Biochemist: An exposed phenylalanine sits at the centre of this site, on a loop of phosphoglycerate mutase from Rhodospirillales, a glycolytic enzyme. The sequence may be one domain of it.
Target: MYLLRHGQSEFNVTYAKTRIDPNIPDPELTDEGRSQIHTAAQHLKDKDITKILASPYTRALQTAEIVSDILNLPVQIEELVREHAFFSCDIGSPSSKLSREWPHLDFQHLSECWWPDLNETEHQVKLRGQEFQQKMLALEDWSKTLVVSHWAFIRGLTGQEIDNGAILNIDLQSLSVDTAAPATK
Starting minibinder: GVEDVFEILEEFVGADSEVYRKAREWAEENGPEEPSELVYYILMWFRQNGRPSEELEQLLSRYLPPR

The two are predicted to dock like this:
Amino acid sequence: MYLLRHGQSEFNVTYAKTRIDPNIPDPELTDEGRSQIHTAAQHLKDKDITKILASPYTRALQTAEIVSDILNLPVQIEELVREHAFFSCDIGSPSSKLSREWPHLDFQHLSECWWPDLNETEHQVKLRGQEFQQKMLALEDWSKTLVVSHWAFIRGLTGQEIDNGAILNIDLQSLSVDTAAPATK
Amino acid sequence: GVEDVFEILEEFVGADSEVYRKAREWAEENGPEEPSELVYYILMWFRQNGRPSEELEQLLSRYLPPR
């Protein structure tokens, strides 16, 4: 399975400078972020990829659209690969608004407010990663799937940290599974 | 590490503060392995109970992942 962290967003630029939440809900890609994804898509052309799963955040949808256009691949929406919900950038757009803005994508399986309250814990992200892993391992095509996701989700799933527009190739079968029930965190 | 976060917090708010005492209680109960777990708790407390100074927020946020 391939993981792609979305390109640089407007939130990333300001937060990198100040480390203070700039209050930018559902930020879009920057021009640099789009350039990063055009480069990433070139590296994916020779890979055996048949579909794209994308987080419902606008920055992930814009990333997935660029890759989909270049690779000629279908995009499906997967809410399990959403970011760790804590900052203003983790406020999503309502699924009704996304359906109007992206009429070629299917959001019917999402609630109107599909993102959680901004109090998700790192442990909850890790458990959501394990849920996603089990869901994907039940599919025959998990190894041929590109997943457009976020820093904290990818770290929670894989233990690896990647930059905006970076690609990680993983074997879902070889990931460590934490089977111990956590204390309530 | 986790103790470095407590040192920063104590310097700004004091060991007698409610946030410092609550953070110590939470850490004892939850055993955070990463300093980020403690920082998320502290920042969430401030959302519900008041605001940190900008300097405190910046220092604590250095223990959080880049976004």
Which residue is it, and what meets it?

Structural biologist: It's the target's Phe86. The binder's third helix lies over it, with Tyr40, Leu43, Met44 and Arg47 all in contact. Helix 4 covers the target's Arg19 and Ile20, and the binder's C-terminal tail ends in Arg67, which pairs with the target's Asp90. All of this is computed: a structure prediction model supplies the poses and its view of the interface decides each outcome, with no assay behind either.

Biochemist: Take the first candidate, with mutations Ser36 to Ala, Glu37 to Ala and Arg47 to Glu, all on helix 3. Would the binder be predicted to bind better or worse?

Structural biologist: Worse, apparently, and by a large predicted margin, so the starting design remains the incumbent. Ser36 hydrogen-bonds to the target's Glu122, Glu37 forms a salt bridge with its Lys185, and the Arg47 side chain hydrogen-bonds to the backbone of Phe86 and Leu118. The replacements keep almost none of this. Lost polar contacts probably explain the drop, but the three changes can't be separated.

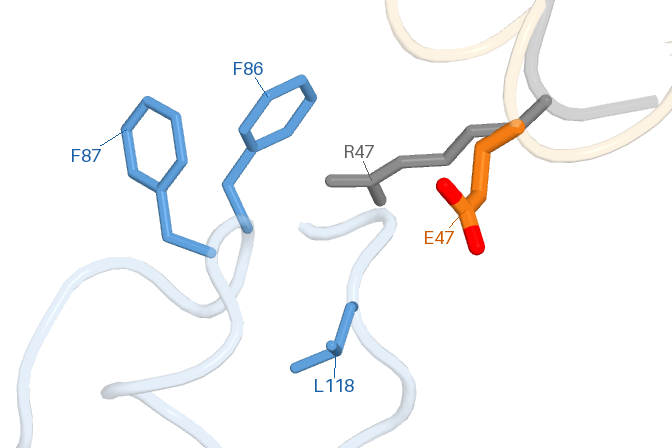
Close-up of Arg47 to Glu near the target's Phe86, Phe87 and Leu118, with the old side chain gray, the new one orange and the target's residues blue. The close-ups each come from a single predicted structure, whose polar contacts are dashed; the text follows the consensus of the predictions, so the two can differ.

Biochemist: Next, Arg62 to Glu, on helix 4, where the arginine only grazes the target's Arg19. Does it hurt the predicted binding?

Structural biologist: No, predicted binding is essentially unchanged, and the incumbent stays. Glu62 does form a salt bridge with Arg19, as opposite charges should. The contacts don't explain why that brings no predicted gain.

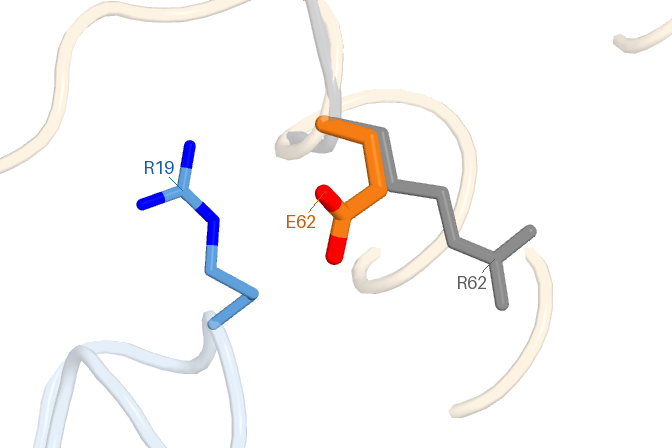
Close-up of Arg62 to Glu beside the target's Arg19.

Biochemist: Quick sanity check on a candidate with Ser36 to Asn, Gln58 to Tyr and Pro65 to Leu: predicted gain, loss, or wash?

Structural biologist: Loss, and a large one by prediction; the incumbent holds. In the incumbent, Gln58 packs against the target's Ile20 and its side chain hydrogen-bonds to the backbone of Thr18, while Pro65 rests on the target's Trp151. The model can't place the mutated binder with confidence, so there are no new contacts to interpret, and no single mutation can be blamed.

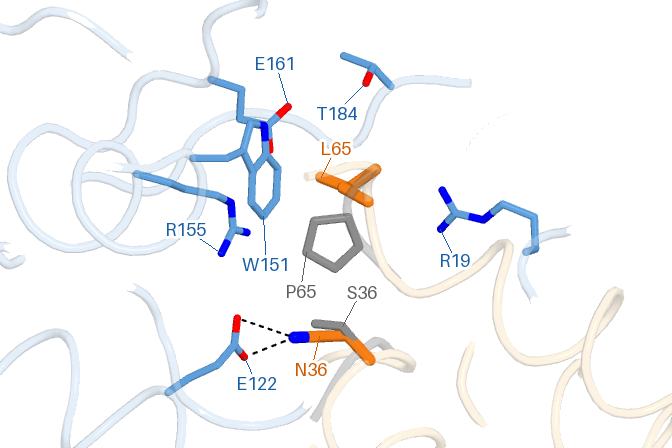
Close-up of Pro65 to Leu and Ser36 to Asn, with the target's Arg19, Glu122, Trp151, Arg155, Glu161 and Thr184.

Biochemist: Back to position 47, with one mutation, Arg47 to Gln. Would it disrupt the predicted binding to the target?

Structural biologist: Yes, binding is predicted to be disrupted, plainly though not drastically, and arginine stays in the incumbent. Gln47 makes only faint contact with Phe86 and Leu118. Glutamine is polar but shorter and uncharged, which is likely why it can't replace arginine here. A new backbone hydrogen bond from Pro65 to the target's Arg19 doesn't make up for it.

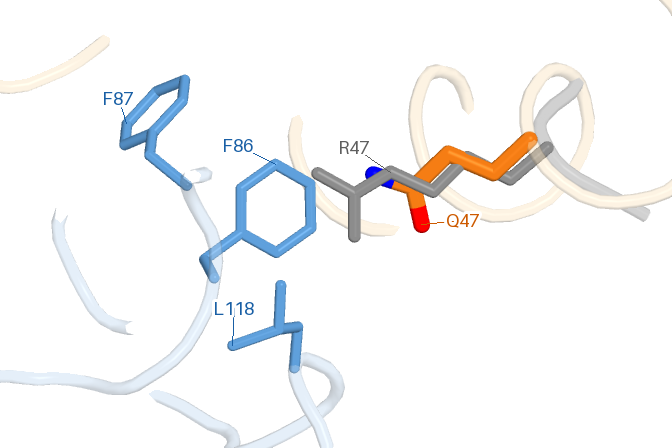
Close-up of Arg47 to Gln near the target's Phe86, Phe87 and Leu118.

Biochemist: Now the tail. Arg67 salt-bridges the target's Asp90, hydrogen-bonds through its side chain to the backbone of His84, and packs among Phe11, Tyr15, Glu83 and Phe87. How would you describe the predicted impact of Arg67 to Lys?

Structural biologist: Positive, most likely: the prediction is clearly better, and this candidate becomes the incumbent. Lys67 keeps the positive charge, the salt bridge and the bond to His84. It gives up Tyr15 and a backbone hydrogen bond to Asn12, and gains packing on Cys89. Retained charge explains why lysine is tolerated, but the contacts don't show why it is preferred.

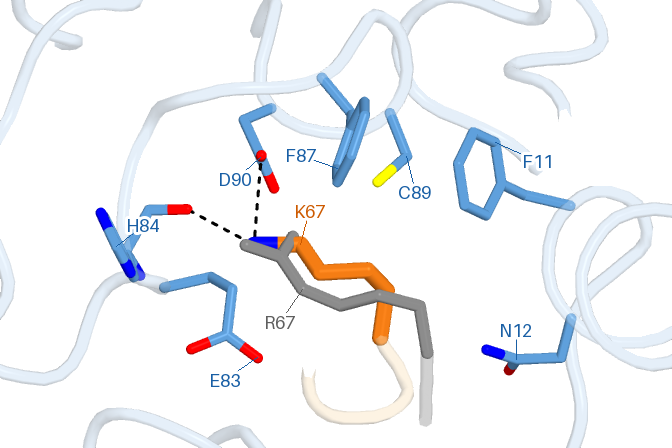
Close-up of Arg67 to Lys with the target's Phe11, Asn12, Glu83, His84, Phe87, Cys89 and Asp90.

Biochemist: With Lys67 in place, the next candidate carries Tyr40 to Leu, Arg47 to Leu and Glu54 to Leu. Is it predicted to bind better or worse?

Structural biologist: Worse, by a large predicted margin, so the incumbent is kept. Tyr40 packs on the target's His84, Phe86 and Glu122, and Glu54 lies against Ile20. The mutated binder gets no reliable placement. Swapping three polar side chains for greasy ones may be the trouble, but the shares can't be divided.

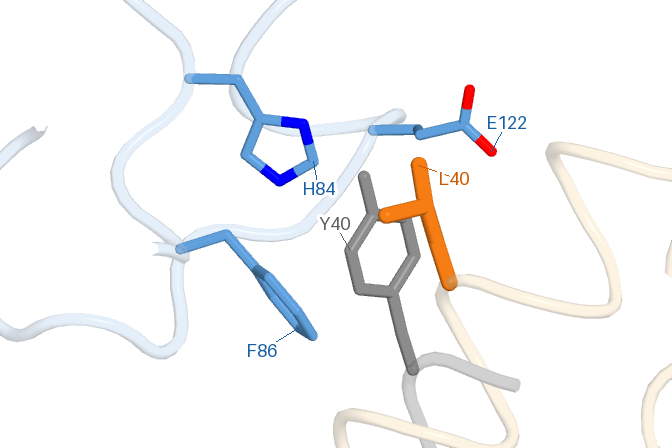
Close-up of Tyr40 to Leu near the target's His84, Phe86 and Glu122.

Biochemist: Another triple: Gln58 to Glu, Ser61 to Phe, and Lys67 back to Arg. Does it hurt the predicted binding?

Structural biologist: Yes, it is predicted to hurt binding badly, and the incumbent stands. Glu58 loses Ile20 and barely reaches Thr18, and neighbouring Glu57 also comes away from Ile20. Phe61 packs on Arg19 and Ile20, while Arg67 still pairs with Asp90. The bulky Phe61 may disturb the helix's fit, though that is only one possibility among three changes.

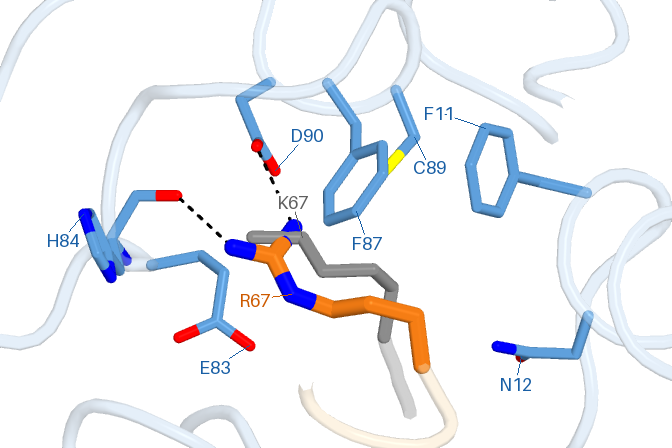
Close-up of Lys67 to Arg with the target's Phe11, Asn12, Glu83, His84, Phe87, Cys89 and Asp90.

Biochemist: Leu64, just after helix 4, packs on the target's Phe87 and makes a backbone hydrogen bond to Arg19. Quick sanity check on Leu64 to Ile: predicted gain, loss, or wash?

Structural biologist: Loss, a plain one by prediction, and leucine stays in the incumbent. Ile64 shows the same packing and the same backbone hydrogen bond, so the contacts don't explain the result. The two side chains differ in shape, not polarity, so a subtler misfit is conceivable.

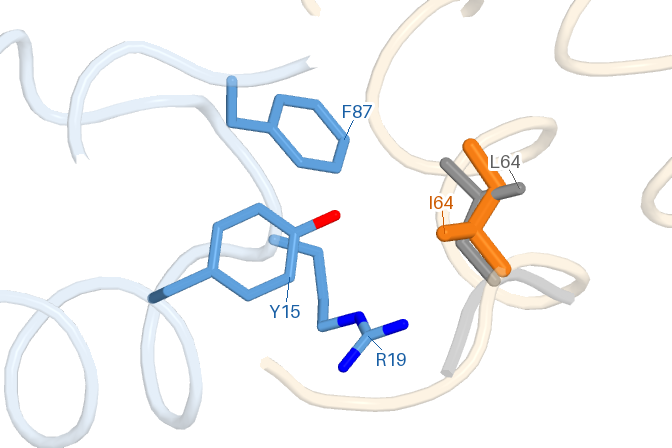
Close-up of Leu64 to Ile near the target's Tyr15, Arg19 and Phe87.

Biochemist: Would Tyr40 to Trp, one aromatic for another, disrupt the predicted binding?

Structural biologist: Yes, binding is predicted to be strongly disrupted, so Tyr40 remains in the incumbent. Trp40 keeps His84, Phe86 and Glu122 and even adds Phe87, so the loss isn't one of contact. Tryptophan is larger, and the extra bulk may be poorly accommodated. Glu37 also ends up near the target's Glu122, where like charges repel.

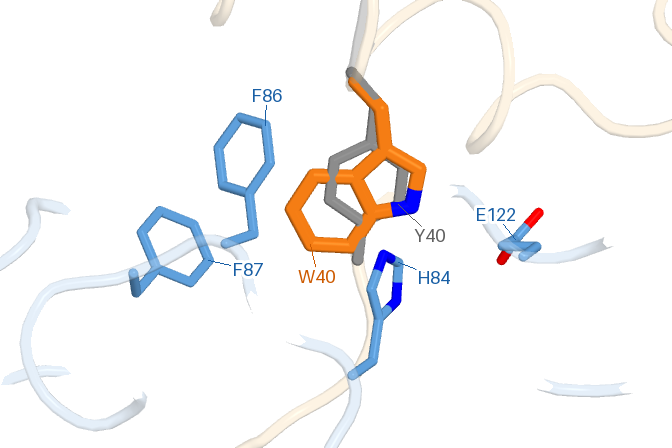
Close-up of Tyr40 to Trp with the target's His84, Phe86, Phe87 and Glu122.

Biochemist: How would you describe the predicted impact of Ser36 to Arg, Arg47 to Trp and Gln58 to Arg together?

Structural biologist: Negative, most likely: plainly worse by prediction, with the incumbent unchanged. Arg36 gains a salt bridge with Glu122 but sits near the target's Arg155, a like charge. Trp47 still packs on Phe86 but loses the hydrogen bonds to the backbone of Phe86 and Leu118. Arg58 only skims Thr18, Arg19 and Ile20. Lost polar contacts could outweigh the new salt bridge, but the mutations aren't separable.

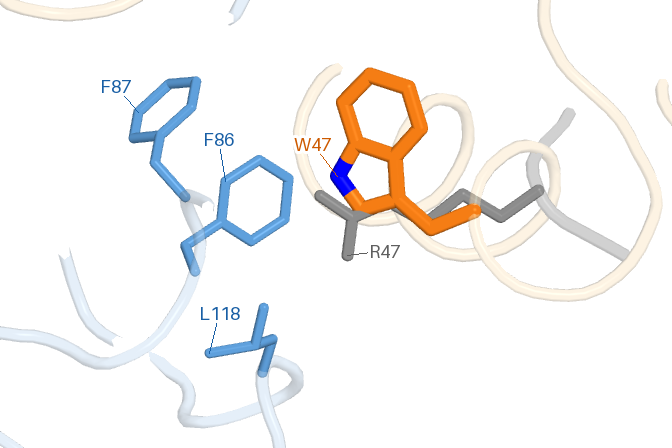
Close-up of Arg47 to Trp near the target's Phe86, Phe87 and Leu118.

Biochemist: Ser61, late in helix 4, packs on the target's Arg19 and hydrogen-bonds through its side chain to that residue's backbone. Would the binder be predicted to bind better or worse after Ser61 to Gly?

Structural biologist: Better, plainly so by prediction, and Gly61 joins Lys67 in the new incumbent. On paper it gives contacts away, since Gly61 barely meets Arg19 and Tyr15. Lys67 gains a backbone hydrogen bond to the target's His6. Less bulk may let the chain settle closer, but the contacts don't prove it.

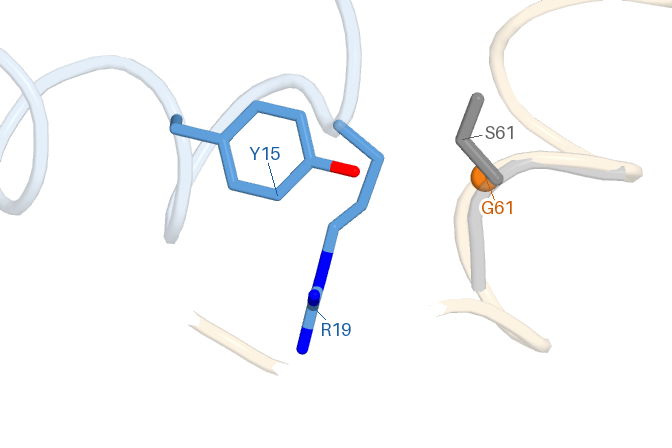
Close-up of Ser61 to Gly near the target's Tyr15 and Arg19.

Biochemist: On that background, consider Leu43 to Trp, Gly61 to Val and Lys67 to His. Does this candidate hurt the predicted binding?

Structural biologist: Yes, it is predicted to hurt binding severely, and the incumbent stays. Trp43 still packs on Phe86, and Val61 packs on Arg19. His67 has a hydrogen bond to Asp90 where lysine has a salt bridge. Meanwhile Glu57 and Gln58 lose Ile20, and Leu64 loses its backbone bond to Arg19. Added bulk may have shifted helix 4, but the mutations came together.

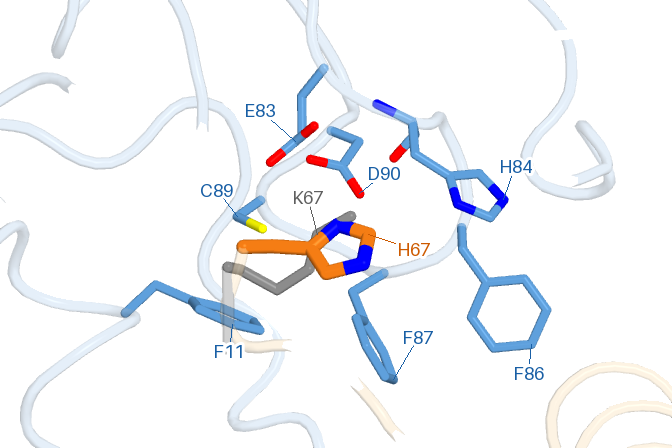
Close-up of Lys67 to His with the target's Phe11, Glu83, His84, Phe86, Phe87, Cys89 and Asp90.

Biochemist: Quick sanity check on Leu43 to Val, Arg47 to Leu and Lys67 to Ser: predicted gain, loss, or wash?

Structural biologist: Loss, again a large one by prediction, leaving the incumbent in place. The model finds no trustworthy pose. Leu47 and Ser67 both remove positive charge, and serine is too short to stand in for lysine near Asp90. That is a likely contributor, though Val43 is in the mix too.

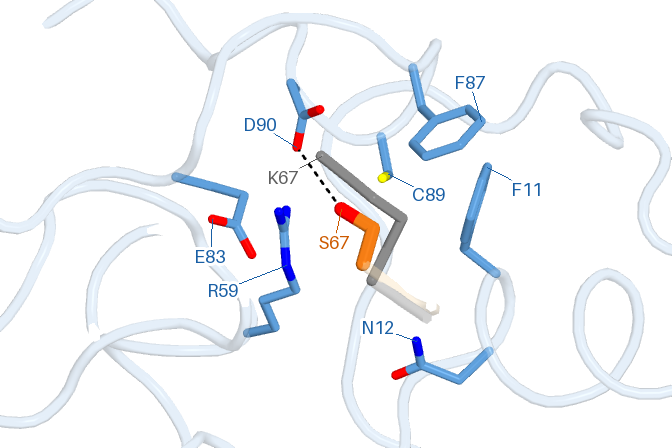
Close-up of Lys67 to Ser with the target's Phe11, Asn12, Arg59, Glu83, Phe87, Cys89 and Asp90.

Biochemist: Asn30, on helix 2, sits at the edge and scarcely meets the target's Lys185. Would Asn30 to Gly disrupt the predicted binding?

Structural biologist: No, predicted binding looks undisturbed, and the incumbent keeps Asn30. Gly30 has no lasting contact with the target, but there was little to lose. Leu43 picks up packing on Phe87, with no predicted benefit.

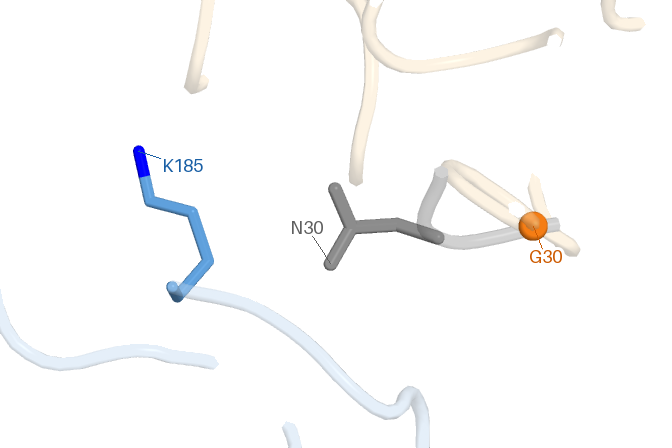
Close-up of Asn30 to Gly beside the target's Lys185.

Biochemist: Now Arg47 to Leu by itself. How would you describe its predicted impact?

Structural biologist: Negative, most likely, and large by prediction, so the incumbent keeps Arg47. Leu47 holds no steady contact with the target, not even Phe86. Here the mutation stands alone, so the loss belongs to it. Leucine's side chain can't hydrogen-bond to the backbone of Phe86 and Leu118, which probably matters more than its greasiness.

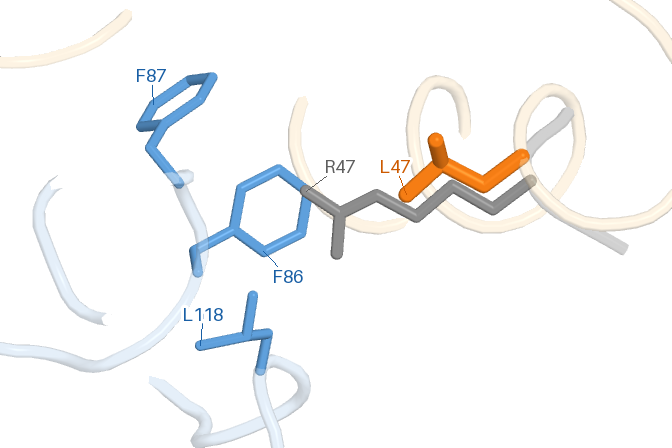
Close-up of Arg47 to Leu near the target's Phe86, Phe87 and Leu118.

Biochemist: And Val2 to Leu, Met44 to Leu and Tyr63 to Val together: predicted better or worse?

Structural biologist: Better, plainly so by prediction, and this candidate becomes the incumbent. Leu44 keeps Met44's packing on Phe86 and Asn119. Positions 2 and 63 don't touch the target before or after, so any effect there would be indirect, perhaps through the binder's own fold. Arg62 now packs on Arg19, while Lys67 loses its bond to His6 and Glu37 sits near the like-charged Glu122. The contacts don't say which mutation helps.

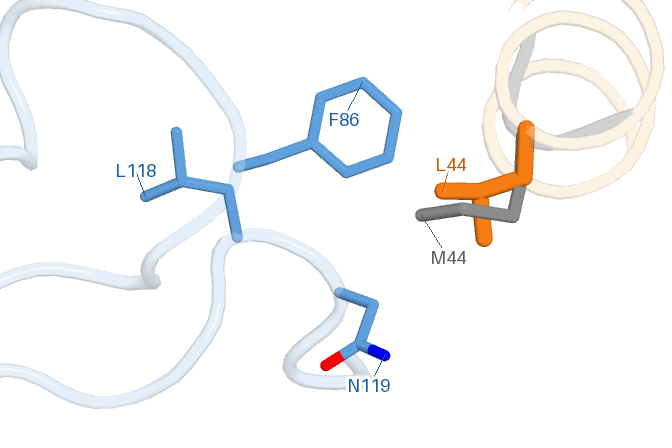
Close-up of Met44 to Leu with the target's Phe86, Leu118 and Asn119.

Biochemist: So where does the design end up?

Structural biologist: That last incumbent is the overall best, predicted to be far better than the start. It carries Leu2, Leu44, Gly61, Val63 and Lys67.
Final design: GLEDVFEILEEFVGADSEVYRKAREWAEENGPEEPSELVYYILLWFRQNGRPSEELEQLLGRVLPPK

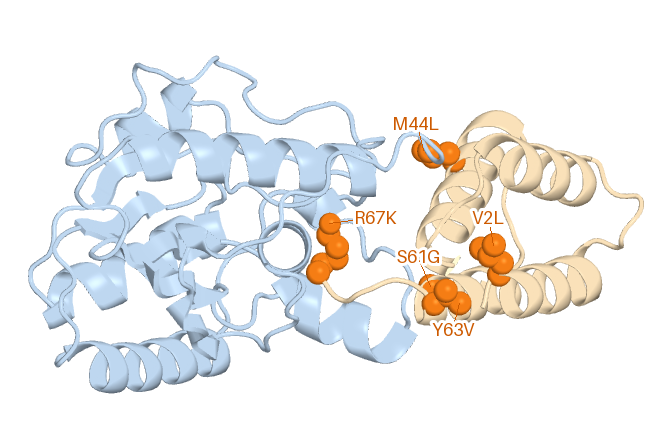
The whole final complex, with the target pale blue, the binder pale orange, and the side chains that differ from the start shown as orange spheres.

Biochemist: What does this target want from a binder, then?

Structural biologist: Around the target's Phe86, the predictions favor an arginine at 47, whose side chain reaches the backbone of Phe86 and Leu118. Glutamine and leucine each fall short alone, and glutamate and tryptophan appear only in losing combinations. Position 40 favors tyrosine over the larger tryptophan. Leucine suits 43 and 44, though neither was tested alone.

At the tail, position 67 favors a positive charge for Asp90, with lysine preferred to arginine. Leucine is favored over isoleucine at 64. Position 61, against Arg19, favors glycine over serine, and the bulkier phenylalanine and valine occur only in candidates that lose.

Ser36, Gln58 and Pro65 are worth keeping, but more tentatively, since they changed only in company. Positions 30 and 62 look tolerant.

As for what to avoid, the predictions speak against trading Arg47 for a greasy side chain, adding bulk at 40, or assuming that a new contact or salt bridge means a gain: Trp40 adds a contact and loses badly, and Glu62 adds a salt bridge and changes nothing. Whether any of these designs binds in reality remains unknown.